# Substitutions in a minibinder against a *Bacteroides faecis* leucine-rich repeat protein

The target was a leucine-rich repeat domain-containing protein from *Bacteroides faecis*.

Target sequence: MIRYDRDNYEGVFGFAENEKETRDLIEQNWDIDGFIVYVNLEWSIPTNKLAKYIKSDIFPIIHNLEIEGILCFEDFDIIRKMENLVFINLRNTIIFDAKSKQFGSIPEAAFKSMNIVSVVLPESIRIIGRAAFECCKKLQSISFPKTVDSM

Starting minibinder sequence: GEDEDEDEEIKDEREFLAMLIRYLIREYRELRRRNAGDEDDRRVLKRILAKLLRAFRKFMKDDDGDDDDDDDDDTSFFFEFFIHVNQ

Predicted structure:
């Protein structure tokens, strides 16, 4: 399920029930100041990856993204393809590594070489993978969980 | 070749939800113990836990005829925690 909202948009959310509605909403609204694409992923076995909701033809037009639900490490391959992504909010996610069957890690190279400016990480993160923010030349803000020691 | 271990993919919805709920309860307890002033983070975890515990209830219904002294059952642990958090 995908919905959208704008910064300062009071109380109205658009809901997309399928891929076509999702694409149409983003194509019509991506350039509105503060427009955020919200993606609600299932809180179950991660068989529905981010690619189910976001097709490659809309990667260039997603600038602000917020995700709720279970993310797998593989979903970061999709996130990295969003070449114009500026802001991502993962606060309401739980990140799962299917290989280790562990939660609480940001994968290796998660945001490597992206043009991202601001990242909000979930509080549950304890480990940040190697090169997660490597070559993020425009990065200005990472909201780390307070459980990661300040460095 | 390396051992082709039996990569037991988690295909059982009950098993995955149990793993996830146990993880979130642990994280919630840690956030509460730290008392770091992040009430919003605790609220997010409580909301997620409430959703997951409701989803997990369907597996408890499948075990209803087995409402016995299984105190170490994941179901009992999750139900008790749900009562404490979601009041």
């Amino acid at each position: 399920m995908i919905r959208y909202d704008r910064d300062n948009y009071e109380g109205v959310f658009g809901f997309a029930e399928n891929e076509k509605e999702t694409r149409d909403l983003i194509e019509q609204n991506w350039d509105i100041d503060g427009f955020i694409v919200y993606v609600n992923l299932e809180w179950s076995i991660p068989t529905n990856k981010l690619a189910k909701y976001i097709k490659s033809d809309i990667f260039p037009i997603i600038h602000n993204l917020e995700i709720e639900g279970i993310l797998c490490f593989e979903d970061f391959d999709i996130i990295r393809k969003m070449e114009n992504l500026v802001f991502i909010n993962l606060r309401n996610t739980i990140i799962f590594d299917a290989k280790s069957k562990q939660f609480g890690s940001i994968p290796e190279a998660a945001f490597k070489s992206m043009n991202i400016v601001s990242v909000v990480l979930p509080e549950s993160i304890r480990i940040i993978g190697r090169a997660a923010f490597e070559c993020c030349k425009k990065l200005q803000s990472i909201s780390f969980p307070k459980t990661v020691d300040s460095m | 070749g390396e051992d082709e271990d039996e990569d037991e993919e988690i295909k059982d919805e009950r098993e995955f939800l149990a793993m996830l709920i146990r993880y979130l309860i642990r994280e919630y307890r840690e956030l509460r113990r730290r008392n770091a002033g992040d009430e919003d983070d605790r609220r997010v975890l409580k909301r997620i836990l409430a959703k997951l515990l409701r989803a997990f209830r369907k597996f408890m219904k499948d075990d209803d005829g087995d409402d016995d002294d299984d105190d170490d059952d994941d179901t009992s642990f999750f139900f008790e925690f749900f009562i404490h958090v979601n009041q």

All complex structures were predicted, and effects on binding were estimated from those models rather than measured.

## The first helix

Round 1 made the substitution E9F in the binder's first helix, where the glutamate had no stable contact with the target. The variant ranked level with the starting design, which remained the parent, the best design so far. The phenylalanine likewise found no lasting partner.

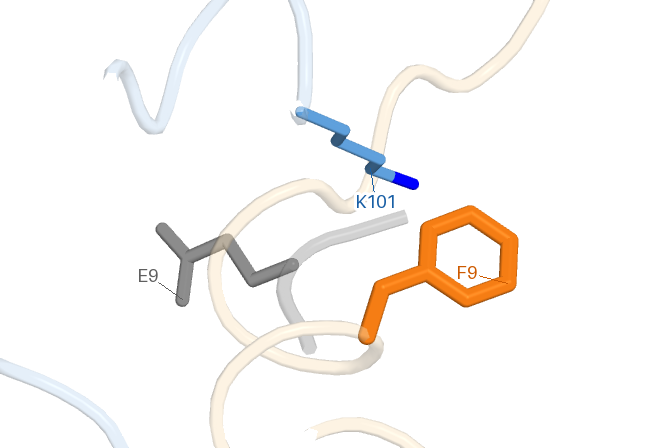
E9F near target K101, with the old side chain in gray, the new one in orange and the target in blue. These views use one predicted model apiece and draw its polar contacts as dashes; the text follows the consensus of the predictions, so the two can differ.

In round 2, E8A shortened the neighboring glutamate, which also lacked a steady partner. Predicted binding was essentially unchanged. The alanine stayed off the target, and a lost contact between binder L31 and target E123 appeared to cost little.

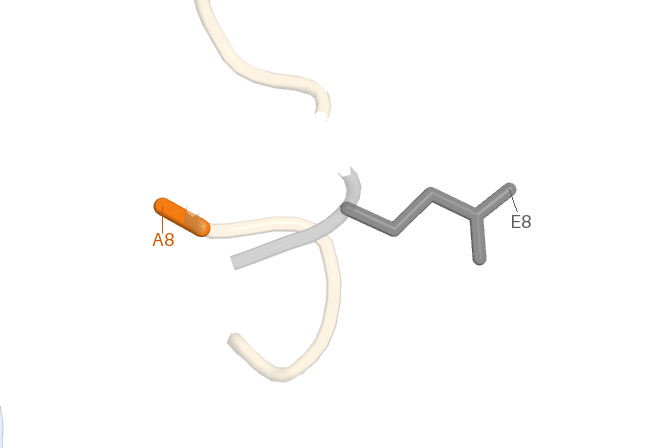
E8A, with the old binder laid onto the new pose.

Round 3 tested D12N, neutralizing an aspartate that grazed target I45. It scored alongside the parent. The asparagine made the same marginal contact, suggesting that charge mattered little here.

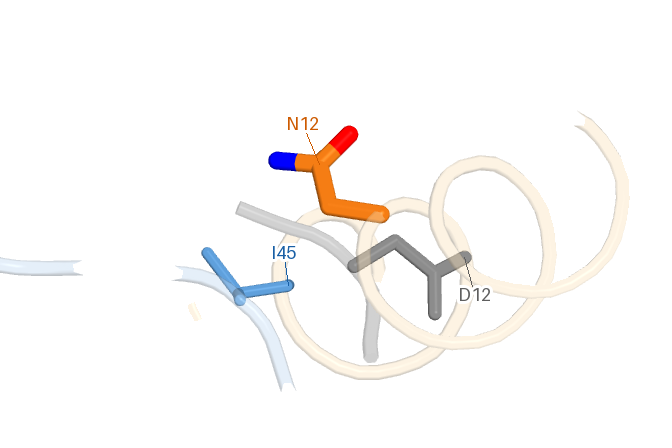
D12N beside target I45.

Round 4 combined L20A, Y23F and E27R. Binder L20 had rested against target I70, I94 and F103. Binder Y23 had contacted target I94, F103 and S124, hydrogen bonding to the serine's backbone, while binder E27 formed a salt bridge with target R126. The variant far outperformed the parent in silico and replaced it.

In a shifted pose, A20 retained only target F103, and F23 lay against target F103, G104, S124 and R126. R27 leaned on target S124 and R126 and hydrogen bonded to the backbones of target E123, I125 and T147, as well as the T147 side chain. Arginine's reach and multiple donors suit exposed loop carbonyls, and the smaller alanine may have let the helix resettle, but no substitution could be credited individually.

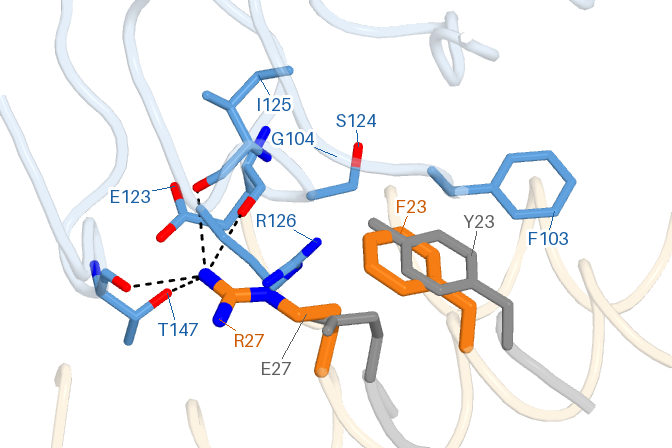
E27R and Y23F among target F103, G104, E123 to R126, and T147.

## Both helices and the periphery

Round 5 brought together D12M, L45N and L52M. Binder D12 had skimmed target I45; on the second helix, L45 had touched target E123, and L52 target W43 and I94. This combination was predicted to diminish binding. The pose moved, leaving M12 marginal, N45 scarcely reaching target E123, and M52 against target W43 and I70. Poorer packing at the former leucines was a plausible cause, though their effects were not separated.

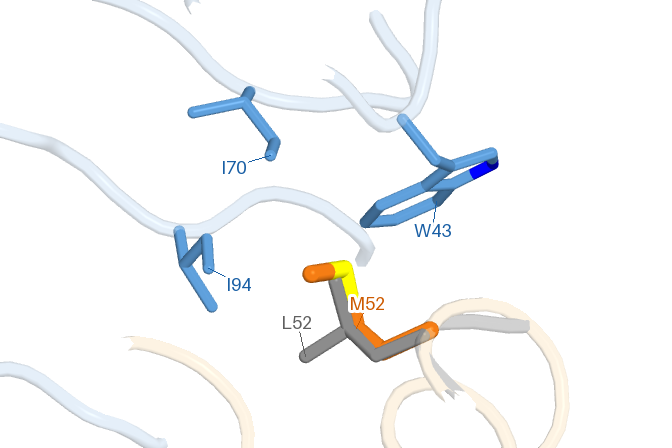
L52M with target W43, I70 and I94.

In round 6, A55S added a hydroxyl to a second-helix alanine in faint contact with target W43. The ranking held steady. The serine hydrogen bonded to the W43 backbone, perhaps only repaying the cost of removing water from these groups.

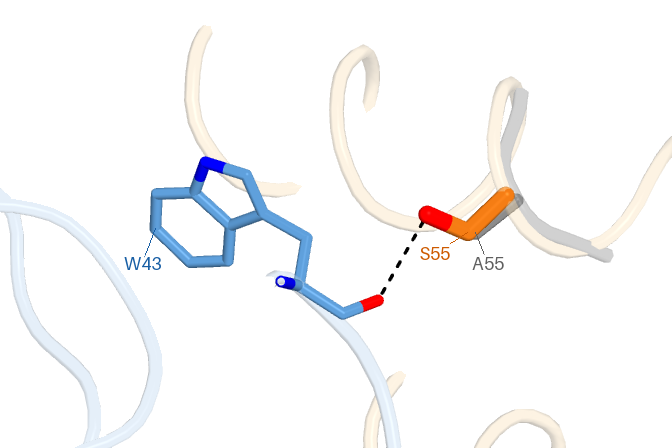
A55S next to target W43.

Round 7 repeated E9F on the current parent, where the glutamate still had no consistent partner. No appreciable change in affinity was expected. Once more, the phenylalanine did not engage the target.

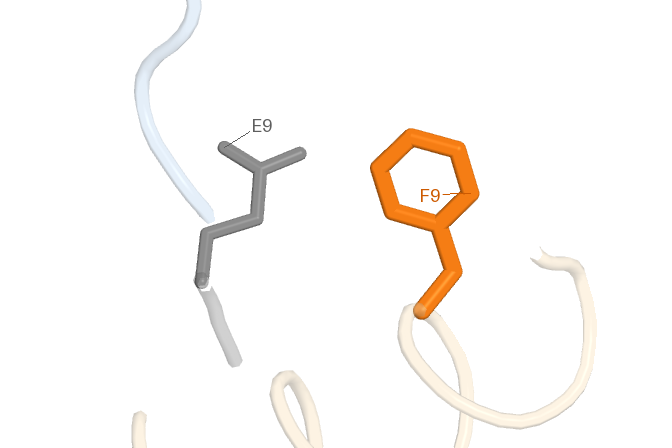
E9F, with the old binder superimposed on the new pose.

R34M, in round 8, replaced a first-helix arginine that brushed target K146 and T147. The variant matched the parent in silico. Methionine settled against T147 in a shifted pose, so this edge position apparently tolerated a long side chain with or without charge.

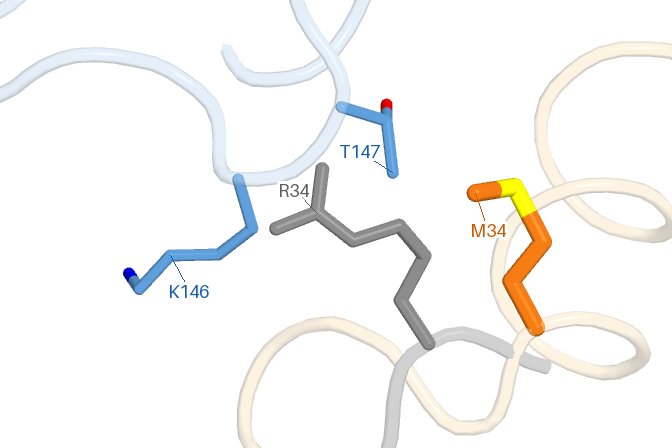
R34M beside target K146 and T147.

Round 9 introduced V44E at a second-helix valine lying against target R91. It ranked worse than the parent. The glutamate formed a salt bridge with R91 but also approached target E123. As the pose shifted, target R91 lost its salt bridge to binder D41 and its hydrogen bond to the binder D40 backbone. The new acid probably traded one ion pair for another while adding repulsion.

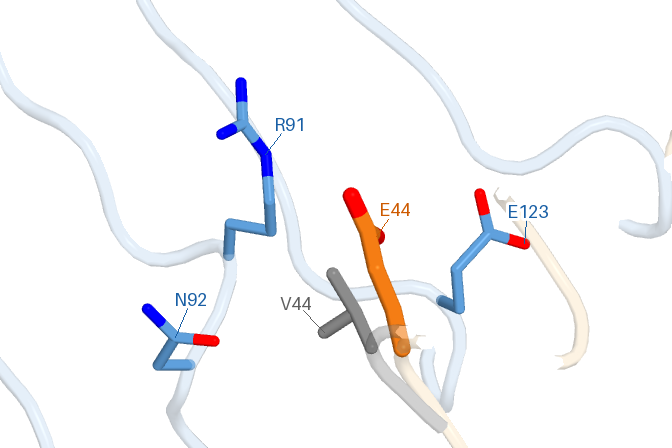
V44E with target R91, N92 and E123.

Round 10 combined A20I, V44A and K51W. Binder A20 had touched target F103, V44 had touched target R91, and K51 had lain along target W43 while pairing with target E68. The set was expected to reduce affinity. In the altered pose, I20 reached target W43, I70 and F103, A44 met target E123, and W51 contacted target W43, G69, N92 and I94. The salt bridges to target E68 and R91 were lost. Added bulk may have displaced the helices, although no single substitution could be blamed.

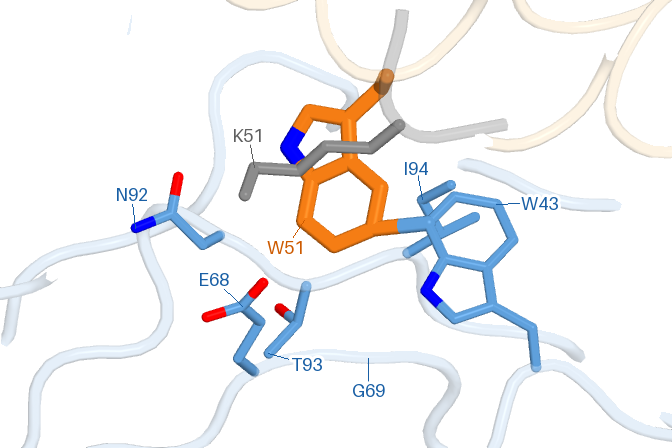
K51W among target W43, E68, G69 and N92 to I94, with the old binder laid onto the new pose.

In round 11, V85E changed a third-helix valine with no sustained target contact. Its score was on a par with the parent's. The glutamate also remained outside the interface.

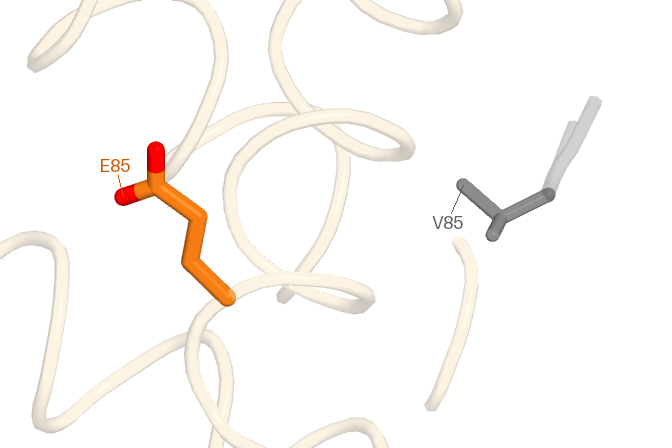
V85E, with the old binder overlaid on the new pose.

## The charged target loops

Round 12 made E30D, shortening a first-helix glutamate close to target D149. The variant ranked about the same as the parent. Aspartate kept a negative charge near D149, presumably leaving any repulsion in place.

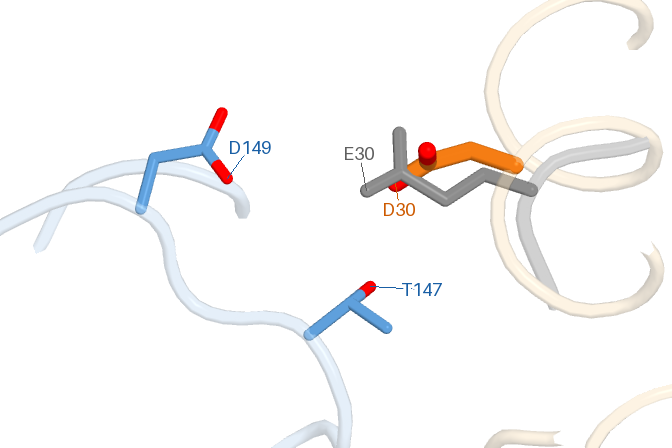
E30D near target T147 and D149.

Round 13 tested D41G early in the second helix. The aspartate had formed salt bridges with target R91 and K146 while pressing against the acidic target E123. This substitution was predicted to boost binding, and the variant became the parent. Glycine only grazed R91 and E123, while binder V44 gained contact with E123. Relief of repulsion may have outweighed the lost salt bridges, even though binder D38 now lay near the same target glutamate.

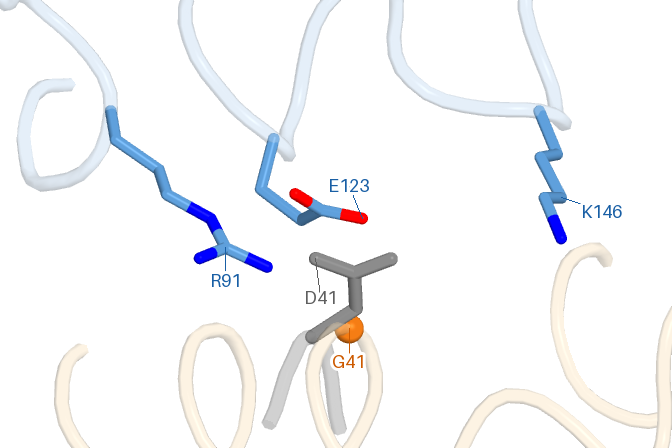
D41G with target R91, E123 and K146.

## Around target W43 and N92

In round 14, R47Y replaced a second-helix arginine that hydrogen bonded to target N92. Predicted binding hardly moved. The tyrosine lay against target E68 and N92 and hydrogen bonded to E68, whose salt bridge with binder K51 disappeared. Gain and loss may have cancelled.

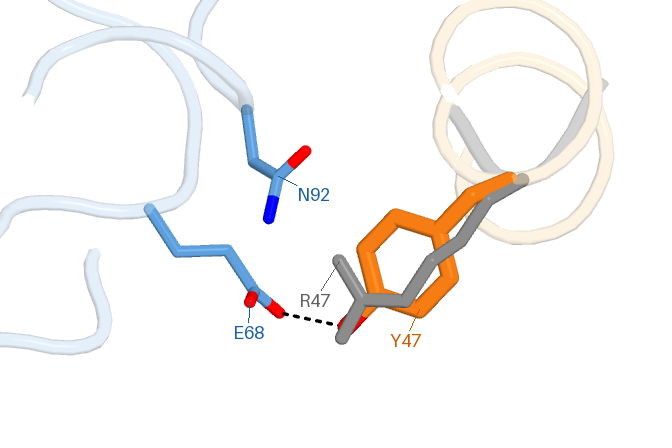
R47Y beside target E68 and N92.

Round 15 combined E4A, L17Q and L52I. Binder E4 had no stable partner, L17 had lightly touched target W43 and S44, and L52 had sat against target W43 and I94. The variant scored far below the parent. It could not be placed reliably on the target, so no contacts were available to explain the loss.

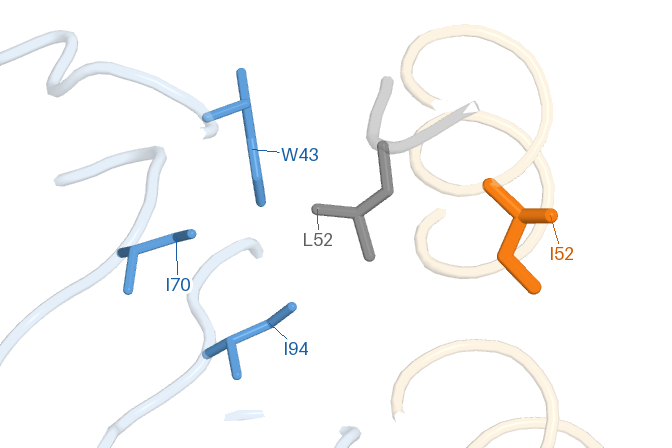
L52I with target W43, I70 and I94, the variant laid onto the parent's pose.

Round 16 made V44T, I48L and D70E. Binder V44 had contacted target R91 and E123, I48 had met target W43, N92 and I94, and the binder loop residue D70 had no steady contact. The outcome was a near tie in silico. Despite a pose shift, T44 kept the valine's partners, L48 retained target W43 and N92, and E70 stayed unengaged. Side chains of similar size seemed to be tolerated in this combination.

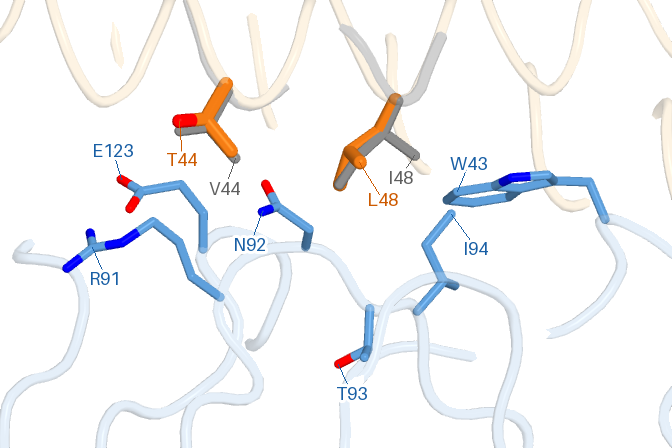
I48L and V44T with target W43, R91 to I94, and E123.

Round 17 applied L52I alone to the leucine resting on target W43 and I94. It underperformed the parent in silico. The pose shifted and the isoleucine made no lasting target contact, suggesting that branching nearer the backbone fitted this hydrophobic patch poorly. The decline was smaller than in round 15, so L17Q or, less probably, E4A had likely contributed there.

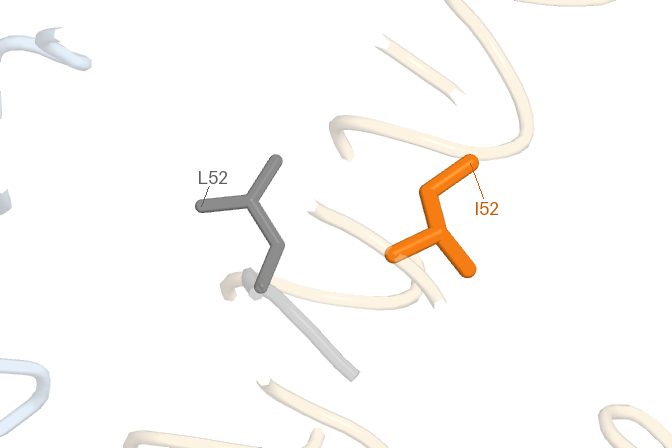
L52I, with the old binder laid onto the new pose.

## The loop between the helices

In round 18, N35H replaced a binder loop asparagine that just reached target K146. The variant ranked far worse than the parent. Histidine lay against target K146 and T147, but in the shifted pose binder E30 and R34 lost target T147, and binder F23 lost target R126. The ring may have pried the first helix from these loops, and new contacts from binder L17 and L24 to target W43 evidently did not compensate.

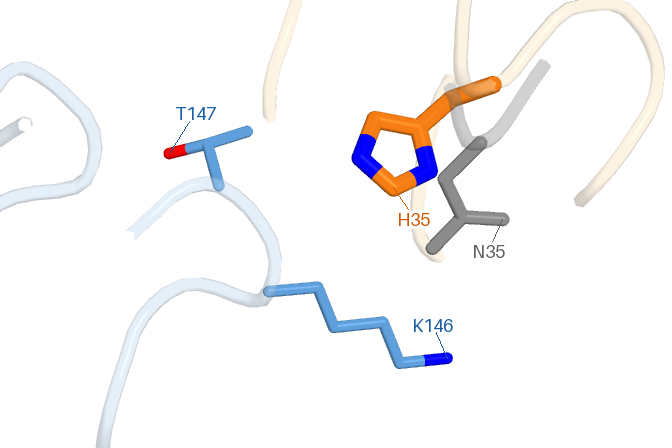
N35H beside target K146 and T147.

## The interface as a whole

The best design was that of round 13, which carried L20A, Y23F, E27R and D41G and ranked far better than the start.

Final sequence: GEDEDEDEEIKDEREFLAMAIRFLIRRYRELRRRNAGDEDGRRVLKRILAKLLRAFRKFMKDDDGDDDDDDDDDTSFFFEFFIHVNQ

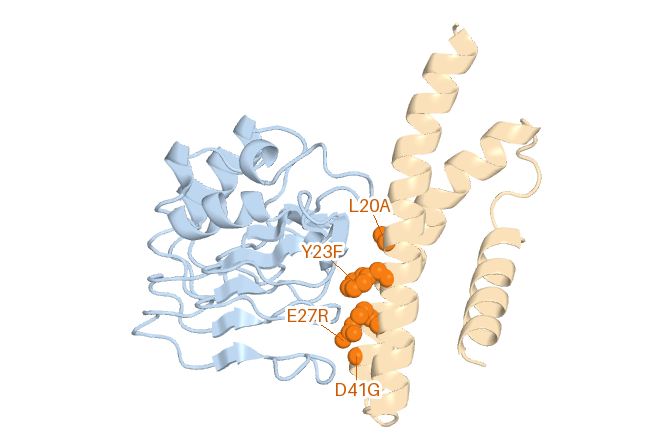
The final complex, with the target in pale blue, the binder in pale orange and side chains that differ from the start as orange spheres.

The predictions favored a binder that covered the target's hydrophobic surface with two helices. On the first, F16, M19, a small A20 and F23 gathered around target F103, with F16 extending to target I45, P46, I70 and F96, and L24 meeting target I94. On the second, I48 and L52 covered target W43 and I94. Shape appeared to matter at position 52, where leucine was preferred to isoleucine.

At the polar margins, the favored design had R27 hydrogen bonding to target T147, although this arginine was only tested together with A20 and F23. Binder R34, R47 and K51 paired with target D149, N92 and E68, respectively, but positions 34 and 47 tolerated alternatives. Near target E123, the models preferred uncharged residues: glycine at binder position 41, and valine or a similarly sized side chain at 44.

The predictions argued against acids at those two positions, even where they formed salt bridges, and against histidine at 35. Less certainly, they disfavored added bulk at 20 and 51 and polar replacements for binder L17 and L45. Substitutions at the outlying positions 8, 9 and 85 offered no predicted gain.